Antibody side chains against a DUF302 protein

A surface that mixes charged and hydrophobic side chains poses an awkward problem: a binder has to cover the greasy parts while replacing the water it strips from nearby charges. This site, on a DUF302 domain-containing protein from Hyphomicrobiales, has that mixture across a helix and its neighbouring strands.

Target sequence: MKPIEHRSTHTFDEALEAIKIAIGKAGLTIFAEIDHADAARENGLSMPETRVLIYGSPKVGTPVMTDAPLTALDLPLRLLIRELPGDRAAIAYHPLAEMFEALGVKGPDAARFDSAQRTIAEAGCISSCR

Starting antibody Fv: VH: QVQLQESGPGLVKPSETLSLTCTVSGFSVTSHSVHWVRQAPGKGLEWLGVILYTGINSYNTPFTSRLTISVDTSKNQFSLKLSSVTAADTAVYYCARLRQSAFDHWGQGTLVTVSS VL: EIVLTQSPDFQSVTPKEKVTITCRASQSVDSLLHWYQQKPDQSPKLLIKHASTLESGIPSRFSGSGSGTDFTLTINSLEAEDAATYYCQQSFQYPRTFGQGTKLEIK

Backbone model:
């Protein structure tokens, strides 16, 4: 499976804030925020701002993982936000629906994860992601 | 030079609407958000809310029914309205620029007193 | 809502001493904790961002450490101009929240 990537005309900071606001309004929880650029700086290295948000809902995820335990390898959801040249950002995630169906998740339930990821990722864009 | 300046009436009567403006310069309102924070006399800092230039907003939970924050990108201005005010809303009101998740520049603040 | 609890609320300190202020979060905020200084009748000023990164123009006697739930602001060799109230603030999630503040006075 290949990641889905959206190019945004937002700056990294604006994309991150928009996405965090969207996660909160969707009633979802942020479990972790991995700051790769900070980890690089702590080791004397440099890279563009690169952030991974780990987010989701135990109410939605728990039944799915109970019925299809291997789905726990790819839950909670992950969203990548990275800085691009020209004060822009890219937002990416892995589509899960086909993989979860192969693990025994019913089609509508599997599709829900990808529509949720798309909604959150699109909040980091101005008019539409590309 | 990044600058933020709050303005508005210093006195508001109870039950009326508090209305403030934050005028900014030295940065693009499309690249950095501006947040509202207040401080009651002798008390700590309280985050009120934010609006992104796209209209996406977030308000602190106690204020969701009374607070409206808006942005006018053509004027480089942010506005705050807080309805149905009481003496508990007496505070210094700040606007602050967010950069890299922290508030790196603050206005000088404006005191609003709610009194009959 | 993430509650930030600072300690101590107040401290009377002597110039040249090392001062330590703590901030404890009610849940992990990873490294997304920032420190501000506020002198009387002034706006807050950013000192430390992302737990440990010193803001440009801030004296090197200020440093920050910690991650997760426990954070520390340290002032090495305190100067008289450091008399102020210090606030921690988290940016991990909305709503943003501040600690209640720690007031430092010079003896």
């Amino acid at each position: 499976m290949k990641p889905i990537e959206h190019r945004s005309t937002h700056t990294f900071d604006e994309a991150l804030e928009a996405i965090k606001i969207a996660i909160g309004k969707a009633g979802l929880t942020i479990f972790a925020e991995i700051d790769h650029a900070d980890a690089a700086r702590e080791n004397g290295l440099s890279m563009p701002e690169t952030r991974v948000l780990i987010y989701g809902s135990p109410k939605v995820g728990t039944p799915v993982m109970t019925d299809a335990p291997l789905t726990a390898l790819d839950l909670p959801l992950r969203l990548l936000i990275r800085e691009l040249p020209g004060d822009r950002a890219a937002i990416a995630y892995h589509p899960l629906a086909e993989m979860f169906e192969a693990l025994g998740v019913k089609g509508p339930d599997a599709a829900r994860f990808d529509s949720a990821q798309r909604t959150i990722a699109e909040a980091g864009c101005i008019s539409s992601c590309r | 030079q990044v600058q933020l300046q709050e303005s508005g009436p210093g006195l508001v009567k109870p039950s009326e609407t508090l209305s403030l403006t934050c005028t900014v310069s030295g940065f693009s309102v499309t690249s950095h958000s501006v947040h509202w924070v207040r401080q009651a006399p002798g008390k700590g800092l309280e985050w009120l809310g934010v609006i992104l230039y796209t209209g996406i907003n977030s308000y602190n939970t106690p204020f969701t029914s009374r607070l409206t924050i808006s942005v006018d990108t053509s004027k480089n201005q942010f506005s705050l309205k807080l309805s149905s005010v009481t003496a508990a809303d007496t505070a210094v009101y700040y606007c602050a620029r967010l950069r890299q998740s922290a508030f790196d520049h603050w206005g000088q603040g404006t005191l609003v007193t709610v009194s009959s | 809502e993430i509650v930030l609890t600072q300690s101590p609320d107040f401290q009377s300190v002597t110039p040249k001493e090392k001062v330590t202020i703590t901030c404890r979060a009610s849940q992990s905020v990873d490294s997304l904790l920032h420190w501000y200084q506020q002198k009387p009748d002034q706006s807050p000023k950013l000192l430390i961002k992302h737990a440990s990164t010193l803001e440009s123009g801030i004296p090197s006697r200020f440093s920050g450490s910690g991650s997760g739930t426990d954070f520390t602001l340290t002032i090495n060799s305190l100067e008289a101009e450091d008399a102020a109230t210090y606030y921690c603030q988290q940016s991990f999630q909305y709503p943003r929240t501040f600690g209640q503040g720690t007031k430092l006075e010079i003896k």

Antibody residues are marked HC (heavy chain) or LC (light chain), and all unmarked residues belong to the target. Numbering runs sequentially along each chain. All structures and binding effects here are computed, with nothing measured.

In the starting model, HC Leu52, HC Ile56, HC Ser58 and LC Tyr94 gather around the target's Ile21. LC Arg96 pairs with Glu17, and LC Phe92 lies against Ile30 and Ala32. Each trial modifies the best design so far and is compared with it.

1. HC Ser101Tyr, in CDR-H3, is predicted to be harmful. The serine only grazes Leu16, Glu17 and Arg51, whereas the tyrosine presses on Leu16 and Glu33 and hydrogen-bonds to Glu33 and Arg51. However, backbone hydrogen bonds from HC Ser31 to Thr11 and from HC Gln100 to Asp13 disappear. Fitting the ring may unsettle the surrounding interface, and serine stays.

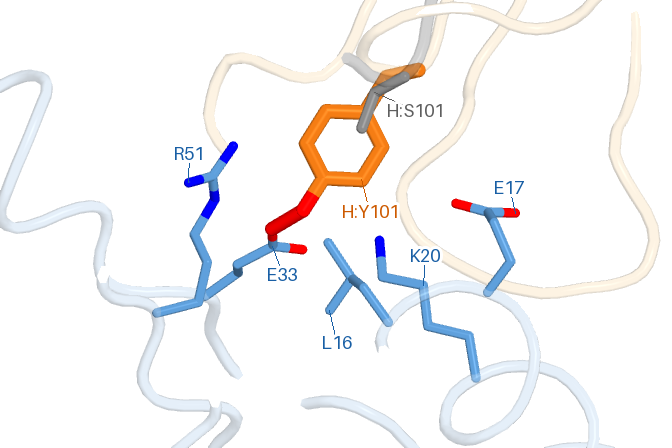
HC Ser101Tyr, with the old side chain gray, the new one orange, and target Leu16, Glu17, Lys20, Glu33 and Arg51 blue. Dashes in these pictures mark polar contacts in a single prediction; the description keeps to bonds found in a majority of the models.

2. In CDR-H1, HC Ser33Tyr is predicted to be harmful and is dropped. The serine's backbone hydrogen bond to Glu14 gives way to a tyrosine bond to that residue's backbone, plus packing against Glu14 and Glu17. HC Ser31 loses its bond to Thr11. Possibly the ring is too bulky this close to the helix.

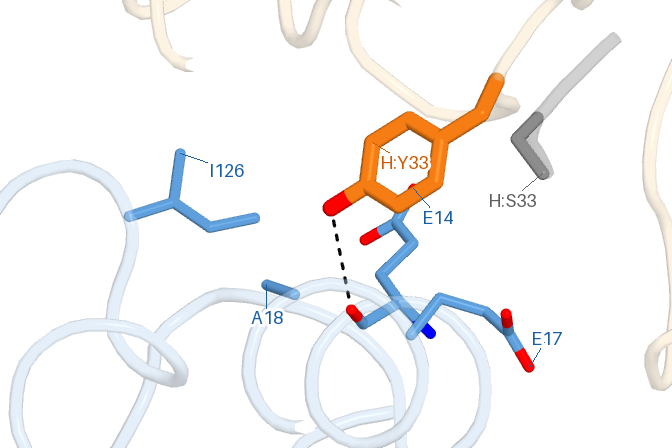
HC Ser33Tyr beside target Glu14, Glu17, Ala18 and Ile126.

3. HC Arg99His in CDR-H3 is predicted to be harmless, with no real gain, so arginine remains. Both side chains merely brush Asp13. The bond between HC Ser31 and Thr11 goes here too, so its loss alone probably doesn't explain the previous results.

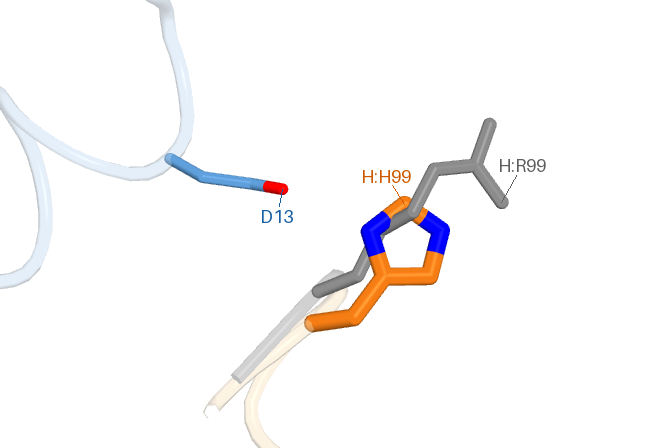
HC Arg99His near target Asp13.

4. HC Gln100Arg, next along the loop, is predicted to be helpful. The arginine keeps the backbone hydrogen bond to Asp13, adds salt bridges to Asp13, Glu49 and Glu83, and rests against Glu49. A long side chain with a broad positive tip seems well matched to this acidic cluster. Elsewhere, HC Ser101 gains a hydrogen bond to Arg51, HC Leu52 meets Glu17, and HC Tyr53 meets Glu14. This becomes the best design so far.

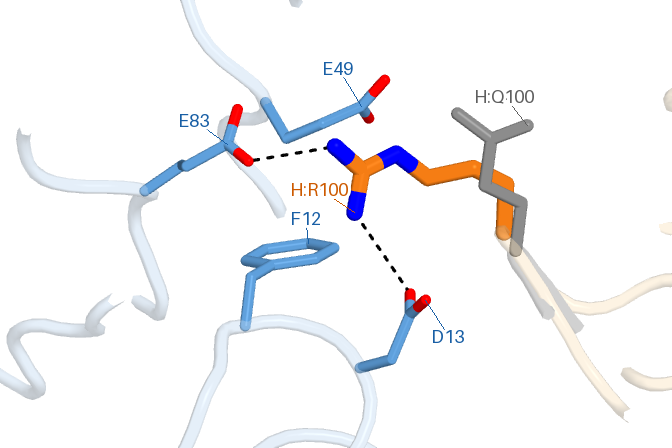
HC Gln100Arg with target Phe12, Asp13, Glu49 and Glu83.

5. HC Ser58Ile, in CDR-H2, is predicted to be very harmful. The isoleucine retains the serine's contact with Ile21 and also reaches Lys25, while HC Ser101 loses its bond to Arg51. Those changes don't readily account for so large a penalty, though a branched side chain may fit the loop poorly. Serine is kept.

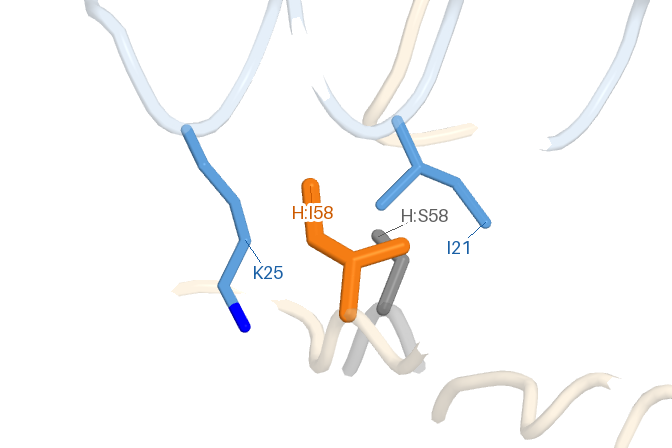
HC Ser58Ile next to target Ile21 and Lys25.

6. Together, HC Thr30Tyr/Thr54Leu/Arg100His are predicted to be strongly harmful, and none is retained. HC position 30 in CDR-H1 stays at the fringe, and the CDR-H2 leucine adds His10 to the threonine's contact with Ile126. The histidine holds the backbone bond to Asp13 but forfeits the salt bridges to Asp13, Glu49 and Glu83. Being shorter and mostly neutral, it is the likeliest culprit, although the combination cannot prove that.

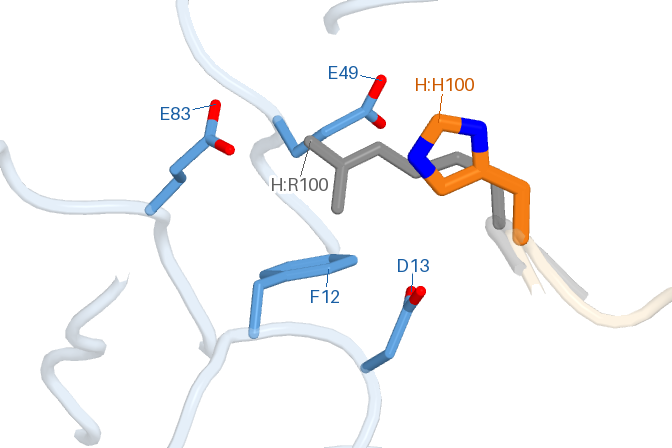
HC Arg100His with target Phe12, Asp13, Glu49 and Glu83.

7. LC Leu32Gln in CDR-L1 is predicted to be helpful and is carried forward. Either side chain lies against Glu33, but an amide is plausibly a better neighbour for a carboxylate than a hydrocarbon is. A close approach between the positive charges of LC Arg96 and Lys20 also disappears, which may contribute.

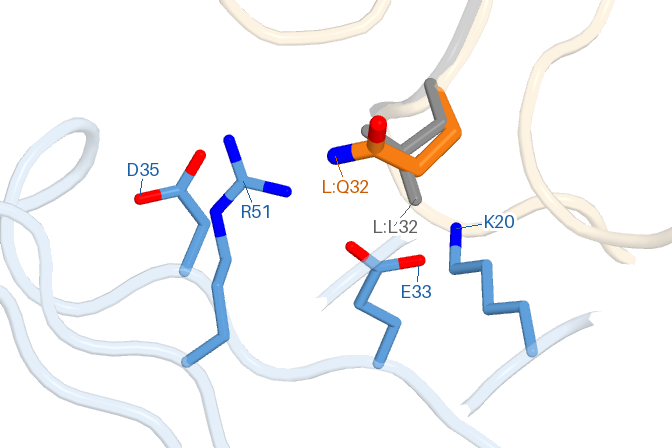
LC Leu32Gln among target Lys20, Glu33, Asp35 and Arg51.

8. For HC Tyr53Arg in CDR-H2, the prediction is essentially no change. The tyrosine hydrogen-bonds to His10 and leans on His10 and Glu14. The arginine instead bonds to the Thr9 backbone, forms a salt bridge with Glu14 and touches Ile126, while HC Ser33 loses its bond to Glu14. Gains and losses appear to cancel, and tyrosine stays.

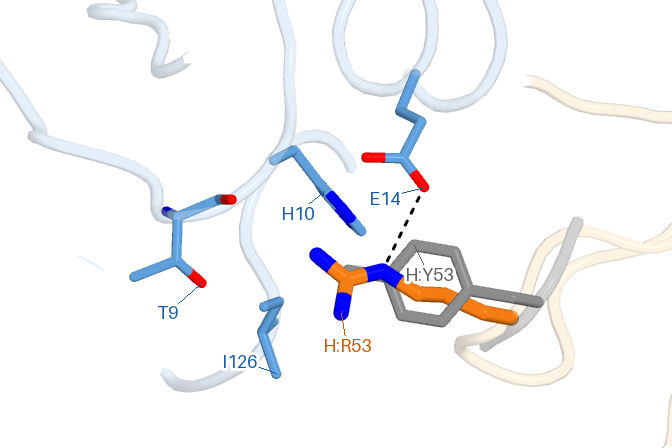
HC Tyr53Arg alongside target Thr9, His10, Glu14 and Ile126.

9. HC Ser33Ile with LC Ser31Ile/Ser91Asp is predicted to be harmless but no better, and is set aside. The HC isoleucine exchanges a backbone bond to Glu14 for packing against Glu14 and Glu17, and the LC isoleucine makes fuller contact with Asp38. The aspartate in CDR-L3 keeps the backbone bond to Lys20 but brings negative charge near Glu17 and Glu33. HC Leu52 also loses touch with Glu17 and Ile21. The flat result may hide opposing effects.

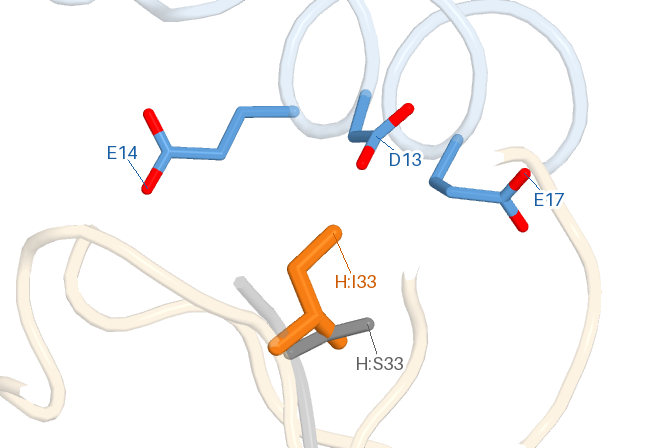
HC Ser33Ile facing target Asp13, Glu14 and Glu17.

10. HC His32Arg/Ser33Pro with LC Ser31Arg is predicted to be helpful. Where the histidine hardly reaches the target, HC Arg32 forms salt bridges with Asp13 and Asp87. The proline gives up the serine's backbone bond to Glu14 and nestles against Asp13, Glu14 and Glu17. LC Arg31 turns a glancing contact with Asp38 into salt bridges with Asp38 and Glu42. Pairing more acids is a plausible reason for the gain, but the credit belongs to the set, and all three mutations join the best design so far.

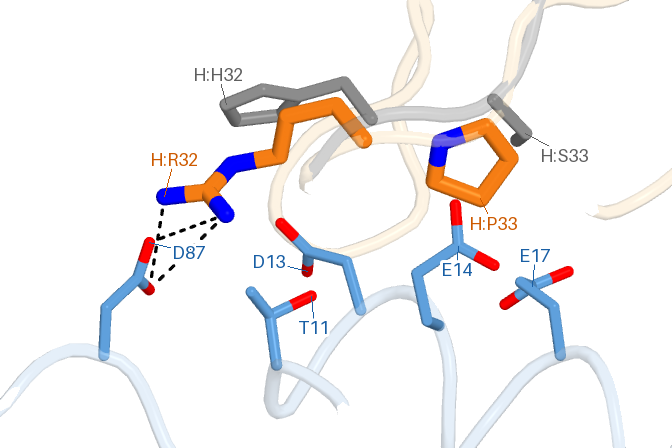
HC His32Arg/Ser33Pro with target Thr11, Asp13, Glu14, Glu17 and Asp87.

11. HC Ser31Asn in CDR-H1 is predicted to be neutral and is not adopted. The asparagine adds some packing against Thr11 and preserves the hydrogen bond to it. That bond uses the antibody's backbone, which may be why either side chain serves.

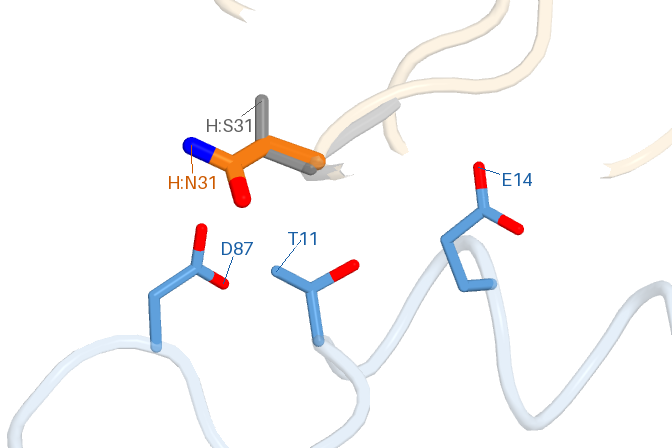
HC Ser31Asn near target Thr11, Glu14 and Asp87.

12. Combining HC Leu52Ala with LC Gln32His/Ser91Ile is predicted to be harmful. The CDR-H2 leucine spans Glu17, Ala18 and Ile21, while alanine reaches only Ala18. LC His32 gains a hydrogen bond to the Glu33 backbone as LC Asp30 loses its own, and LC Ile91 keeps the backbone bond to Lys20. HC Tyr53 no longer bonds to His10. Thinner coverage of the helix could be responsible, but no mutation is isolated, and all are discarded.

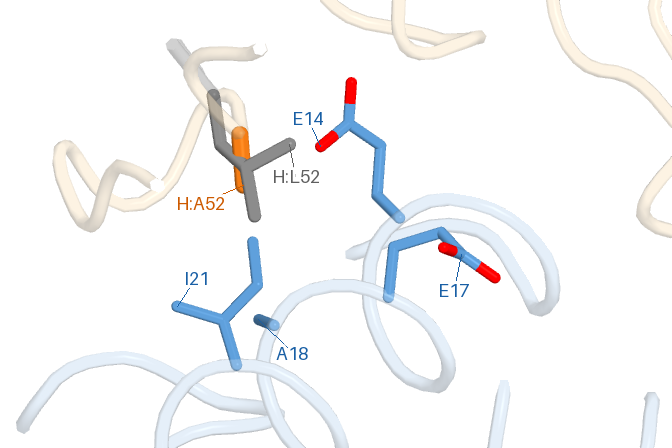
HC Leu52Ala opposite target Glu14, Glu17, Ala18 and Ile21.

13. HC Arg32Lys/Pro33Lys with LC Tyr94Asn is predicted to be severely harmful and goes no further. HC Lys32 still pairs with Asp87 and gains a backbone bond to Glu14, but lets go of Asp13. HC Lys33 loses the proline's packing and only skims Glu14. In CDR-L3, the asparagine preserves the hydrogen bond to Glu17 without the ring's contacts with Lys20 and Ile21. Whichever loss matters most, extra positive charge apparently cannot make up for it.

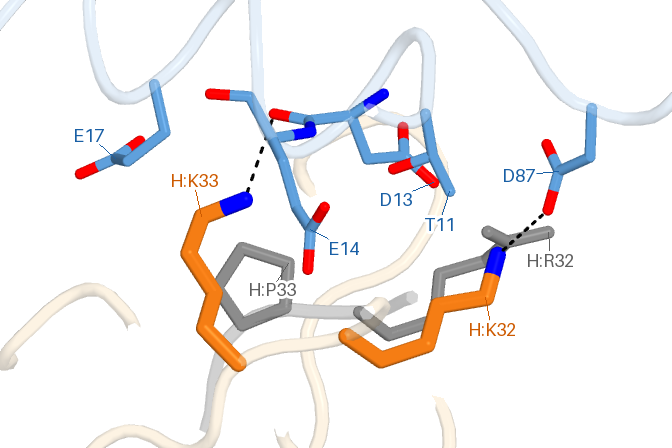
HC Arg32Lys/Pro33Lys with target Thr11, Asp13, Glu14, Glu17 and Asp87.

14. HC Val29His in CDR-H1 is predicted to be harmless, without benefit. Neither side chain has more than a passing contact with Glu14, so there seems little to gain or lose. Valine remains.

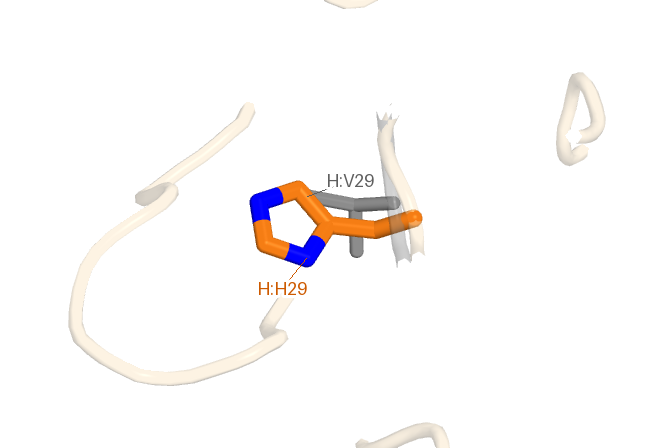
HC Val29His, with no target residue near enough to be drawn.

15. HC Ile56Leu in CDR-H2 is predicted to make little difference. The leucine keeps the contact with Ile21 and extends to Ala18 and Lys25. Covering Ile21, which both isomers do, may be what counts, and isoleucine stays.

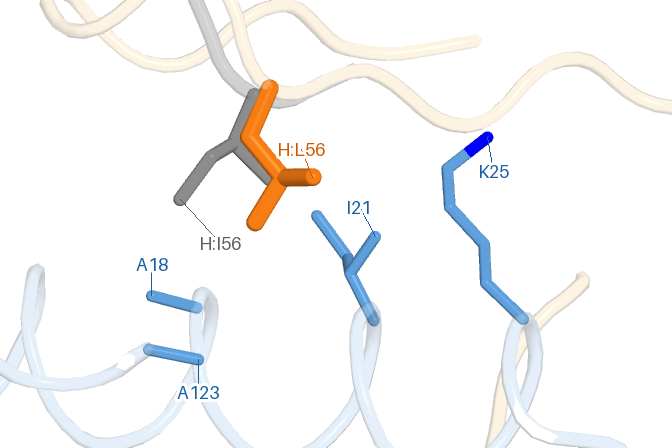
HC Ile56Leu beside target Ala18, Ile21, Lys25 and Ala123.

The best design overall comes from trial 10 and carries HC His32Arg/Ser33Pro/Gln100Arg and LC Ser31Arg/Leu32Gln. It is predicted to be far better than the start, and its interface is modelled with confidence.

Final sequences: VH: QVQLQESGPGLVKPSETLSLTCTVSGFSVTSRPVHWVRQAPGKGLEWLGVILYTGINSYNTPFTSRLTISVDTSKNQFSLKLSSVTAADTAVYYCARLRRSAFDHWGQGTLVTVSS VL: EIVLTQSPDFQSVTPKEKVTITCRASQSVDRQLHWYQQKPDQSPKLLIKHASTLESGIPSRFSGSGSGTDFTLTINSLEAEDAATYYCQQSFQYPRTFGQGTKLEIK

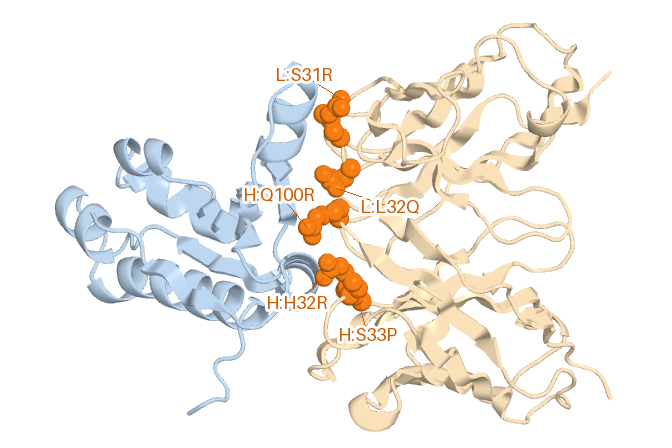
The final complex, with the target pale blue, the antibody pale orange, and side chains that differ from the start as orange spheres.

For this target, the predictions favor arginines that reach clusters of acids: HC 100 for Asp13, Glu49 and Glu83, HC 32 for Asp13 and Asp87, and LC 31 for Asp38 and Glu42. The evidence is cleanest at HC 100, since the other two arrive together with proline at HC 33. They also favor glutamine over leucine at LC 32, beside Glu33. Along the helix, the favored design keeps HC Leu52, an aliphatic residue at HC 56 and the ring of LC Tyr94 around Ile21, with LC Arg96 paired to Glu17.

The predictions argue against tyrosine at HC 33 or HC 101 and, strongly, against isoleucine at HC 58. Combined mutations also caution against shortening HC 52, HC 100 or LC 94. Added contacts or charge are most promising where they leave existing packing and hydrogen bonds largely intact.